# Nanobody recognition of elongation factor 1-beta

The target is elongation factor 1-beta from a Euryarchaeota archaeon.

Target sequence: MGTVSVIYRVLPQDVETNIETIMEEIKKAVPSDVTLRGMQVKDVAFGLKEVLVAVLMKDEGGKADEVEKKLSTISGVGSVDVLDITLV

Starting nanobody, numbered sequentially like the target: EVQLQASGGGLVQAGGSLRLSCAASRSISSFFAMGWYRQAPGKQRELVASIFRGGITNYPDSVKGRFAISRDNAENTVYLQMNSLKPEDTAVYYCNTLSSSGGEFWGQGTQVTVSS

All structures and binding changes described here are computational predictions, not experimental observations.

## Design 1: F52H

F52, in the binder's CDR2, rests against target residues D14, V15, F46 and L48. With histidine there, the modelled interaction gets weaker, and the starting design remains the incumbent. The variant cannot be placed reliably on the target. Histidine keeps a flat ring but is smaller and more polar, probably a poor match for the hydrophobic V15, F46 and L48.

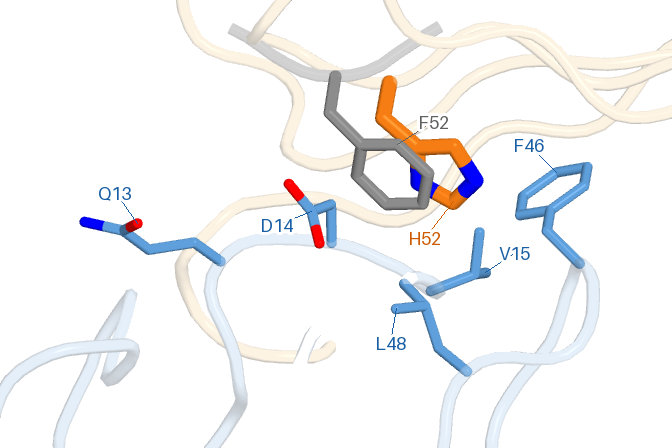
F52H beside target D14, V15, F46 and L48, with the old side chain gray, the new one orange and target residues blue. In every panel, a dashed line is a polar contact in that particular model; the text follows the consensus of the predictions, so the two can differ.

## Design 2: I56H

The binder's I56, also in CDR2, lies against target D14 and E16. The variant is predicted to bind more weakly and is set aside. Its position on the target is uncertain. Acidic neighbors might seem to invite histidine, but it is mostly uncharged at neutral pH, and its ring may fit less well than an aliphatic chain.

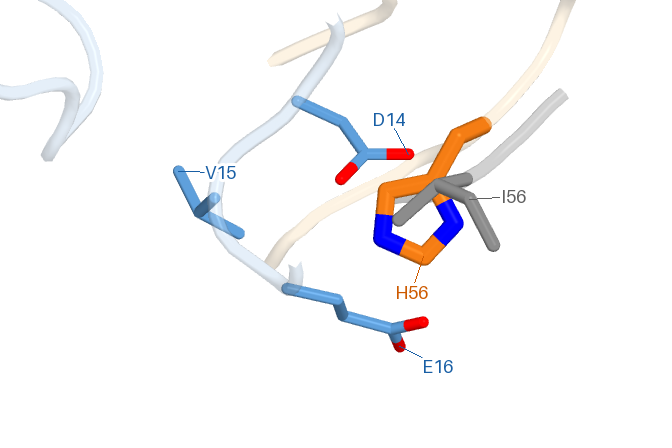
I56H with target D14, V15 and E16.

## Design 3: L98G + S101E

In CDR3, L98 contacts target F46, while S101 grazes target R9 and D81. This design is expected to be a weaker binder, so neither edit is kept. No dependable pose emerges. Glycine removes a hydrophobic contact and loosens the backbone, while glutamate brings negative charge near D81. Either could be responsible.

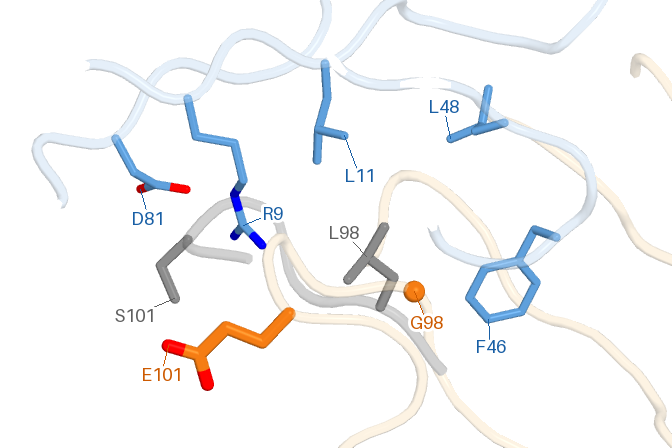
L98G + S101E laid onto the incumbent's pose, with target R9, L11, F46, L48 and D81.

## Design 4: F32I

F32, in CDR1, sits against target L11, P12, Q13, L48 and G78. The modelled interaction gets stronger, and this design becomes the incumbent.

I32 only brushes target P12, Q13, L48 and S79, but contacts shift elsewhere. Binder Y37 now leans on target F46, L98 reaches target V44, and the S101 backbone hydrogen-bonds to target R9, while S50 loses its hydrogen bond to the F46 backbone. Removing the bulky ring may let the rest of the binder settle more favorably.

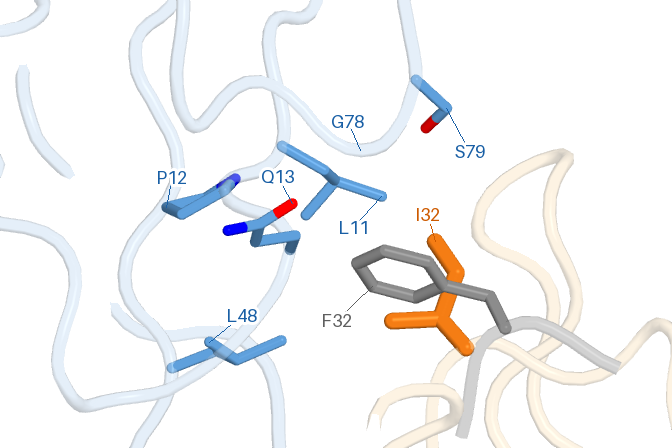
F32I with target L11, P12, Q13, L48, G78 and S79.

## Design 5: F52L + S101Y

Binder F52 lies against target D14, V15, F46 and L48, and S101 bonds to target R9 through its backbone. The pair is predicted to bind much more weakly and is discarded. The model finds no convincing arrangement for the complex. Leucine may not cover the surface that the ring did, or tyrosine may crowd CDR3.

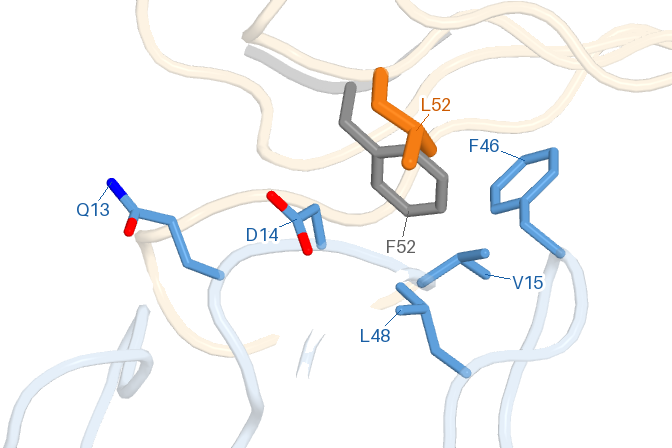
F52L with target Q13, D14, V15, F46 and L48.

## Design 6: L98F

The binder's L98 now touches both V44 and F46 of the target. Phenylalanine gives what is expected to be a weaker binder, and the incumbent stands. With no trustworthy pose, the cause is unclear, though a rigid ring may suit this space less well than leucine.

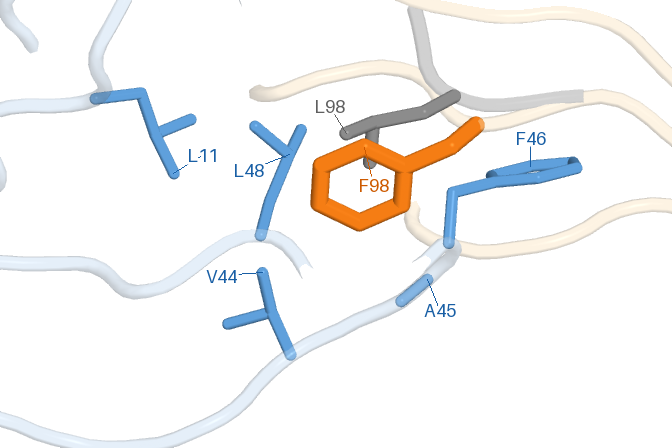
L98F with target L11, V44, A45, F46 and L48.

## Design 7: S50N

S50, in CDR2, is a small residue lying against target F46. The modelled interaction gets much weaker with asparagine, which is not retained. The binding geometry is left unresolved. There may be too little room beside the F46 ring for a larger side chain.

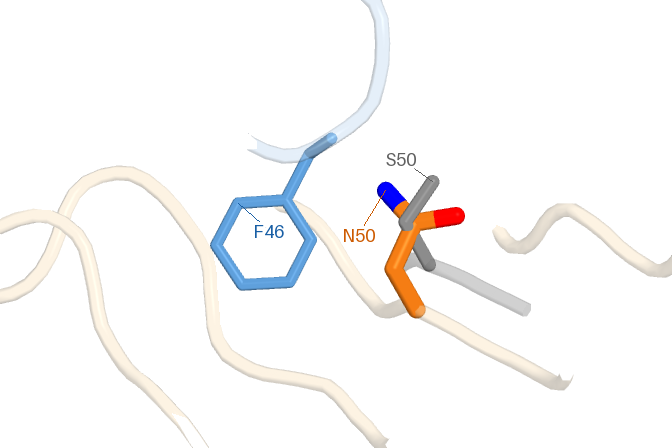
S50N with target F46.

## Design 8: A33I

The methyl group of A33, in CDR1, also meets target F46. This variant is predicted to bind far more weakly, leaving the incumbent in place. It has no reliable docked structure. Isoleucine is hydrophobic, but its branched chain probably takes up space that F46 needs.

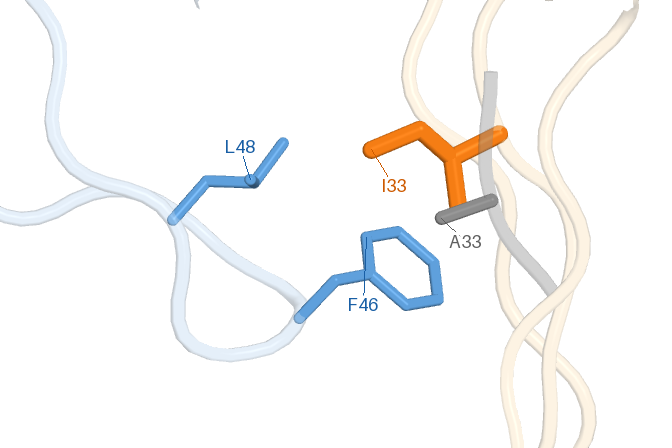
A33I with target F46 and L48.

## Design 9: G35R + I56R

G35, in CDR1, makes only glancing contact with target F46, and binder I56 adjoins target D14 and E16. The result is expected to be a much weaker binder, and both edits are dropped. The pose is too uncertain to interpret. R56 could in principle pair with the acidic residues, but R35 would put a long, charged chain near F46 where there was none. Their effects cannot be separated.

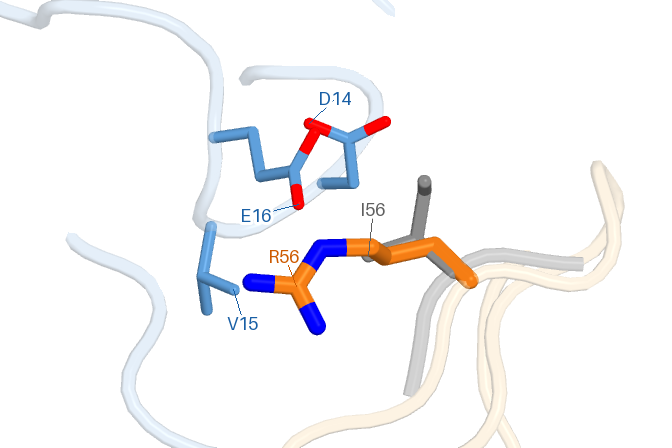
I56R laid onto the incumbent's pose, with target D14, V15 and E16.

## Design 10: I56L

Binder I56 again starts out against target D14 and E16. With leucine the design is predicted to bind more tightly, and it takes over as the incumbent. L56 touches the same residues, so the contacts do not explain the gain. Moving the branch one carbon outward may improve the fit against the nonpolar stems of these acidic side chains.

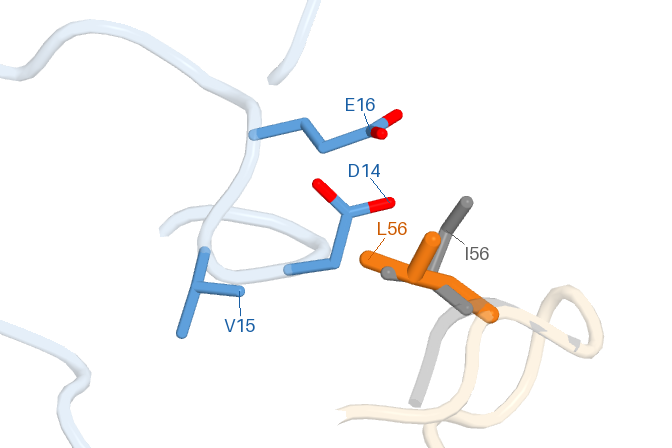
I56L with target D14, V15 and E16.

## Design 11: L98F

This edit returns in a binder that now carries L56, with L98 still against target V44 and F46. The modelled interaction again gets weaker, and leucine stays. This time the ring can be located, touching target L11, V44, A45, F46 and L48. Broader contact is not necessarily better contact, and the extra bulk may disturb the fit around F46.

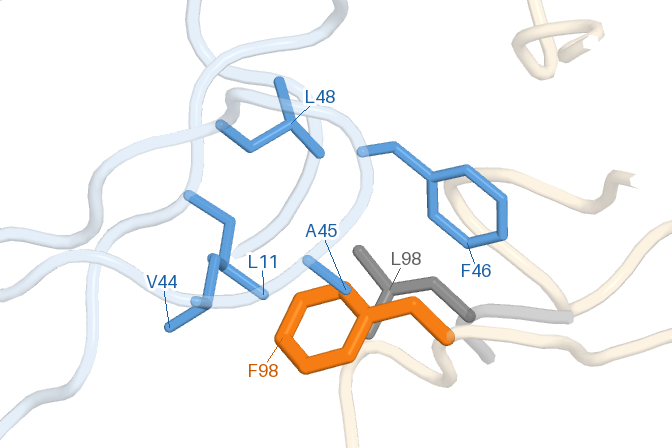
L98F with target L11, V44, A45, F46 and L48.

## Design 12: M34V + S101R

M34, in CDR1, lies at the fringe of target F46, and the backbone of binder S101 hydrogen-bonds to target R9. Together the edits yield what is expected to be a stronger binder, the new incumbent.

V34 remains marginal to F46, and R101 makes only light contact with target R9 and D81. Positive charge near D81 may help, or valine may subtly alter the binder's core. The contacts do not establish which edit matters.

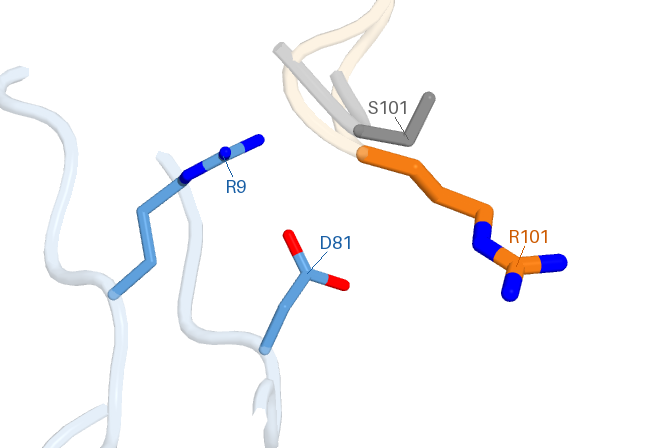
S101R with target R9 and D81.

## Design 13: S50I + E104Y

Binder S50 borders target F46, and E104, in CDR3, rests on target A45. The modelled interaction gets far weaker, so the incumbent is unchanged. No credible pose is obtained. Crowding at position 50 would agree with the S50N result, although tyrosine at 104 may also contribute.

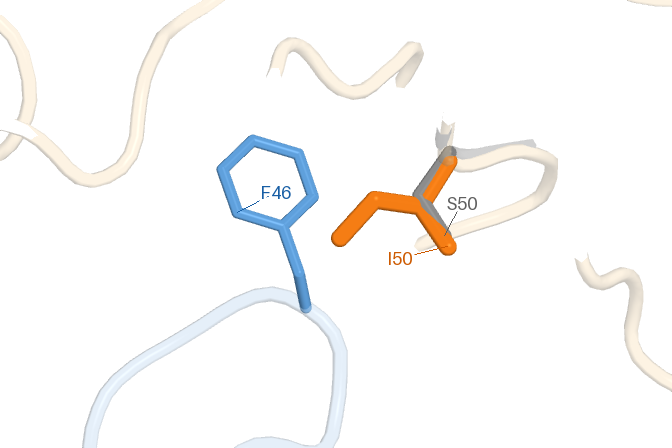
S50I laid onto the incumbent's pose, with target F46.

## Design 14: N96Q

N96, at the base of CDR3, is another neighbor of target F46. The glutamine variant is predicted to bind much more weakly and is not carried forward. Q96 still touches F46, so no lost contact accounts for the drop. An extra methylene may push the amide into an awkward position in a tight space.

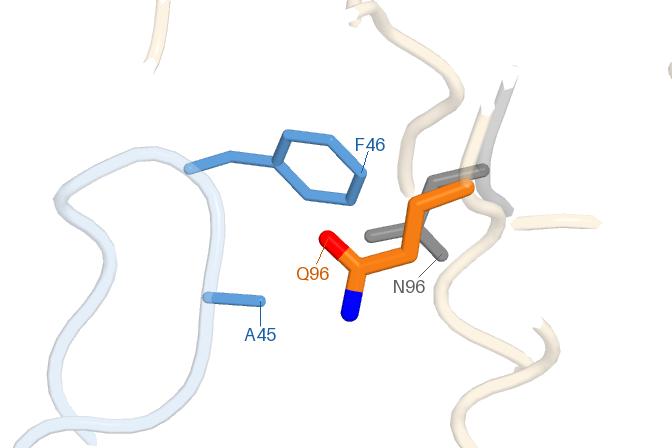
N96Q with target A45 and F46.

## Design 15: N58D + S100K

N58, in CDR2, contacts target V15, while the backbone of S100, in CDR3, hydrogen-bonds to target S79. This design is predicted to bind more tightly and replaces the incumbent.

D58 and K100 preserve those interactions, and binder S50 slips out of contact with target F46. No new contact explains the gain. Lysine may complement the target's overall negative charge, but neither edit is tested alone.

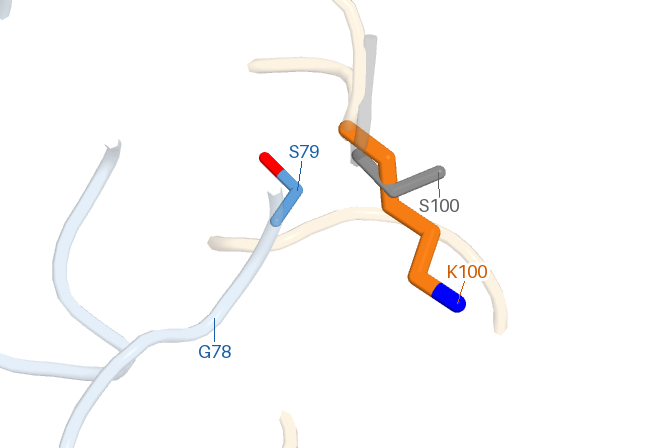
S100K with target G78 and S79.

## Design 16: F52L + E104L

Binder F52 covers target D14, V15, F46 and L48, and E104 meets target A45. A much weaker binder is expected, and both edits are rejected. The model cannot settle on a placement. Every variant lacking F52 has fared worse, which suggests that its ring matters, but the change at 104 could share the blame.

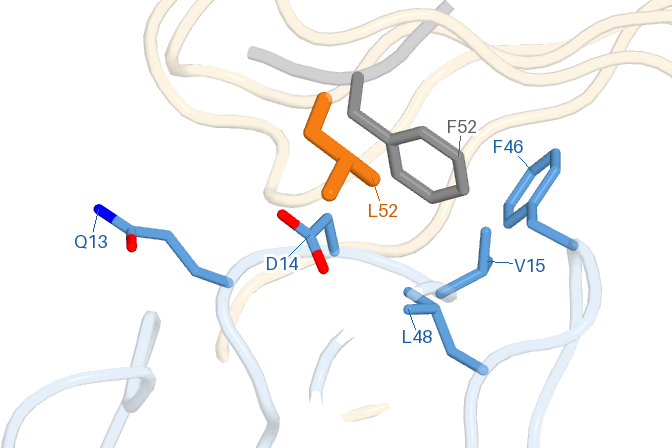
F52L with target Q13, D14, V15, F46 and L48.

## Design 17: S99P

S99, in CDR3, only skims target L11. With proline the modelled interaction gets stronger, and this design becomes the incumbent.

P99 itself just brushes target R9 and L11, but its neighbors rearrange. The backbones of binder K100 and G102 gain hydrogen bonds to target R9, replacing one that the R101 backbone makes in the preceding incumbent. R101 also forms a salt bridge with target E68. Proline restricts backbone rotation and probably holds the loop in a shape suited to these partners.

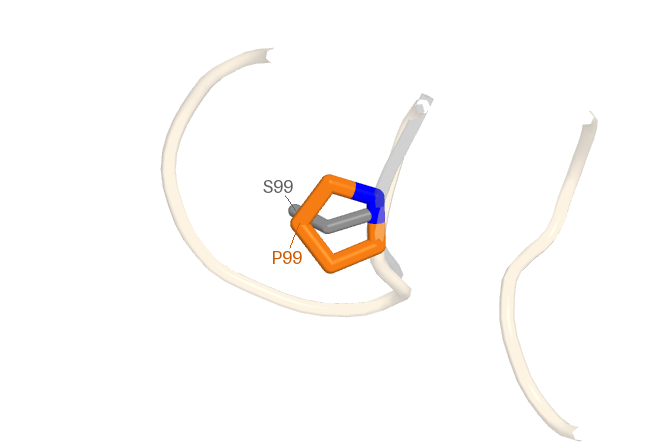
S99P, with no target residue close enough to be drawn.

## The best design

Design 17 is the best overall, carrying F32I + M34V + I56L + N58D + S99P + S100K + S101R. It has a confidently modelled interface and is predicted to bind much more tightly than the starting nanobody.

Final sequence: EVQLQASGGGLVQAGGSLRLSCAASRSISSFIAVGWYRQAPGKQRELVASIFRGGLTDYPDSVKGRFAISRDNAENTVYLQMNSLKPEDTAVYYCNTLPKRGGEFWGQGTQVTVSS

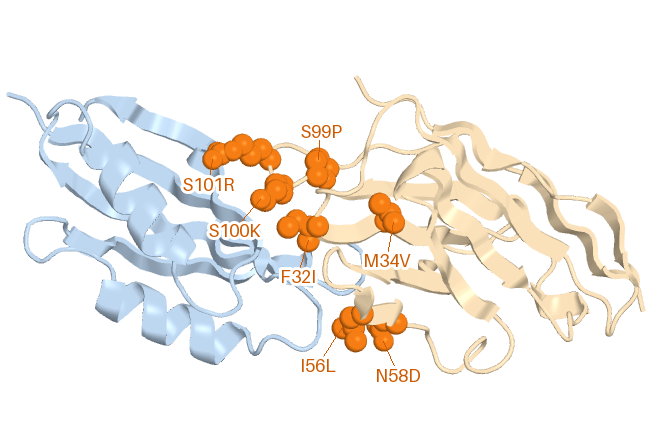
The final complex, with the target pale blue, the binder pale orange and side chains that differ from the start as orange spheres.

## What this target wants from a binder

The predictions favor a close-fitting pocket for target F46. In the final model it is lined by binder A33, Y37, L47, S50, F52, N96 and L98, with Y37 also hydrogen-bonding to the F46 backbone. The preferred side chains are small at 33 and 50, asparagine at 96, leucine at 98 and phenylalanine at 52.

Beside the pocket, the predictions favor aliphatic residues: isoleucine over phenylalanine at binder position 32, near target G78, and leucine at 56, against target D14 and E16.

The other main contact is polar. The backbones of binder K100 and G102 hydrogen-bond to target R9, and to S79 and D81 respectively, while R101 forms salt bridges with target E68 and D81. Proline at 99 appears to support this arrangement. V34, D58, K100 and R101 all enter through paired edits, so their individual value is uncertain.

Above all, the predictions argue against added bulk around target F46, even when it is hydrophobic or extends the contact, and against histidine at binder positions 52 and 56.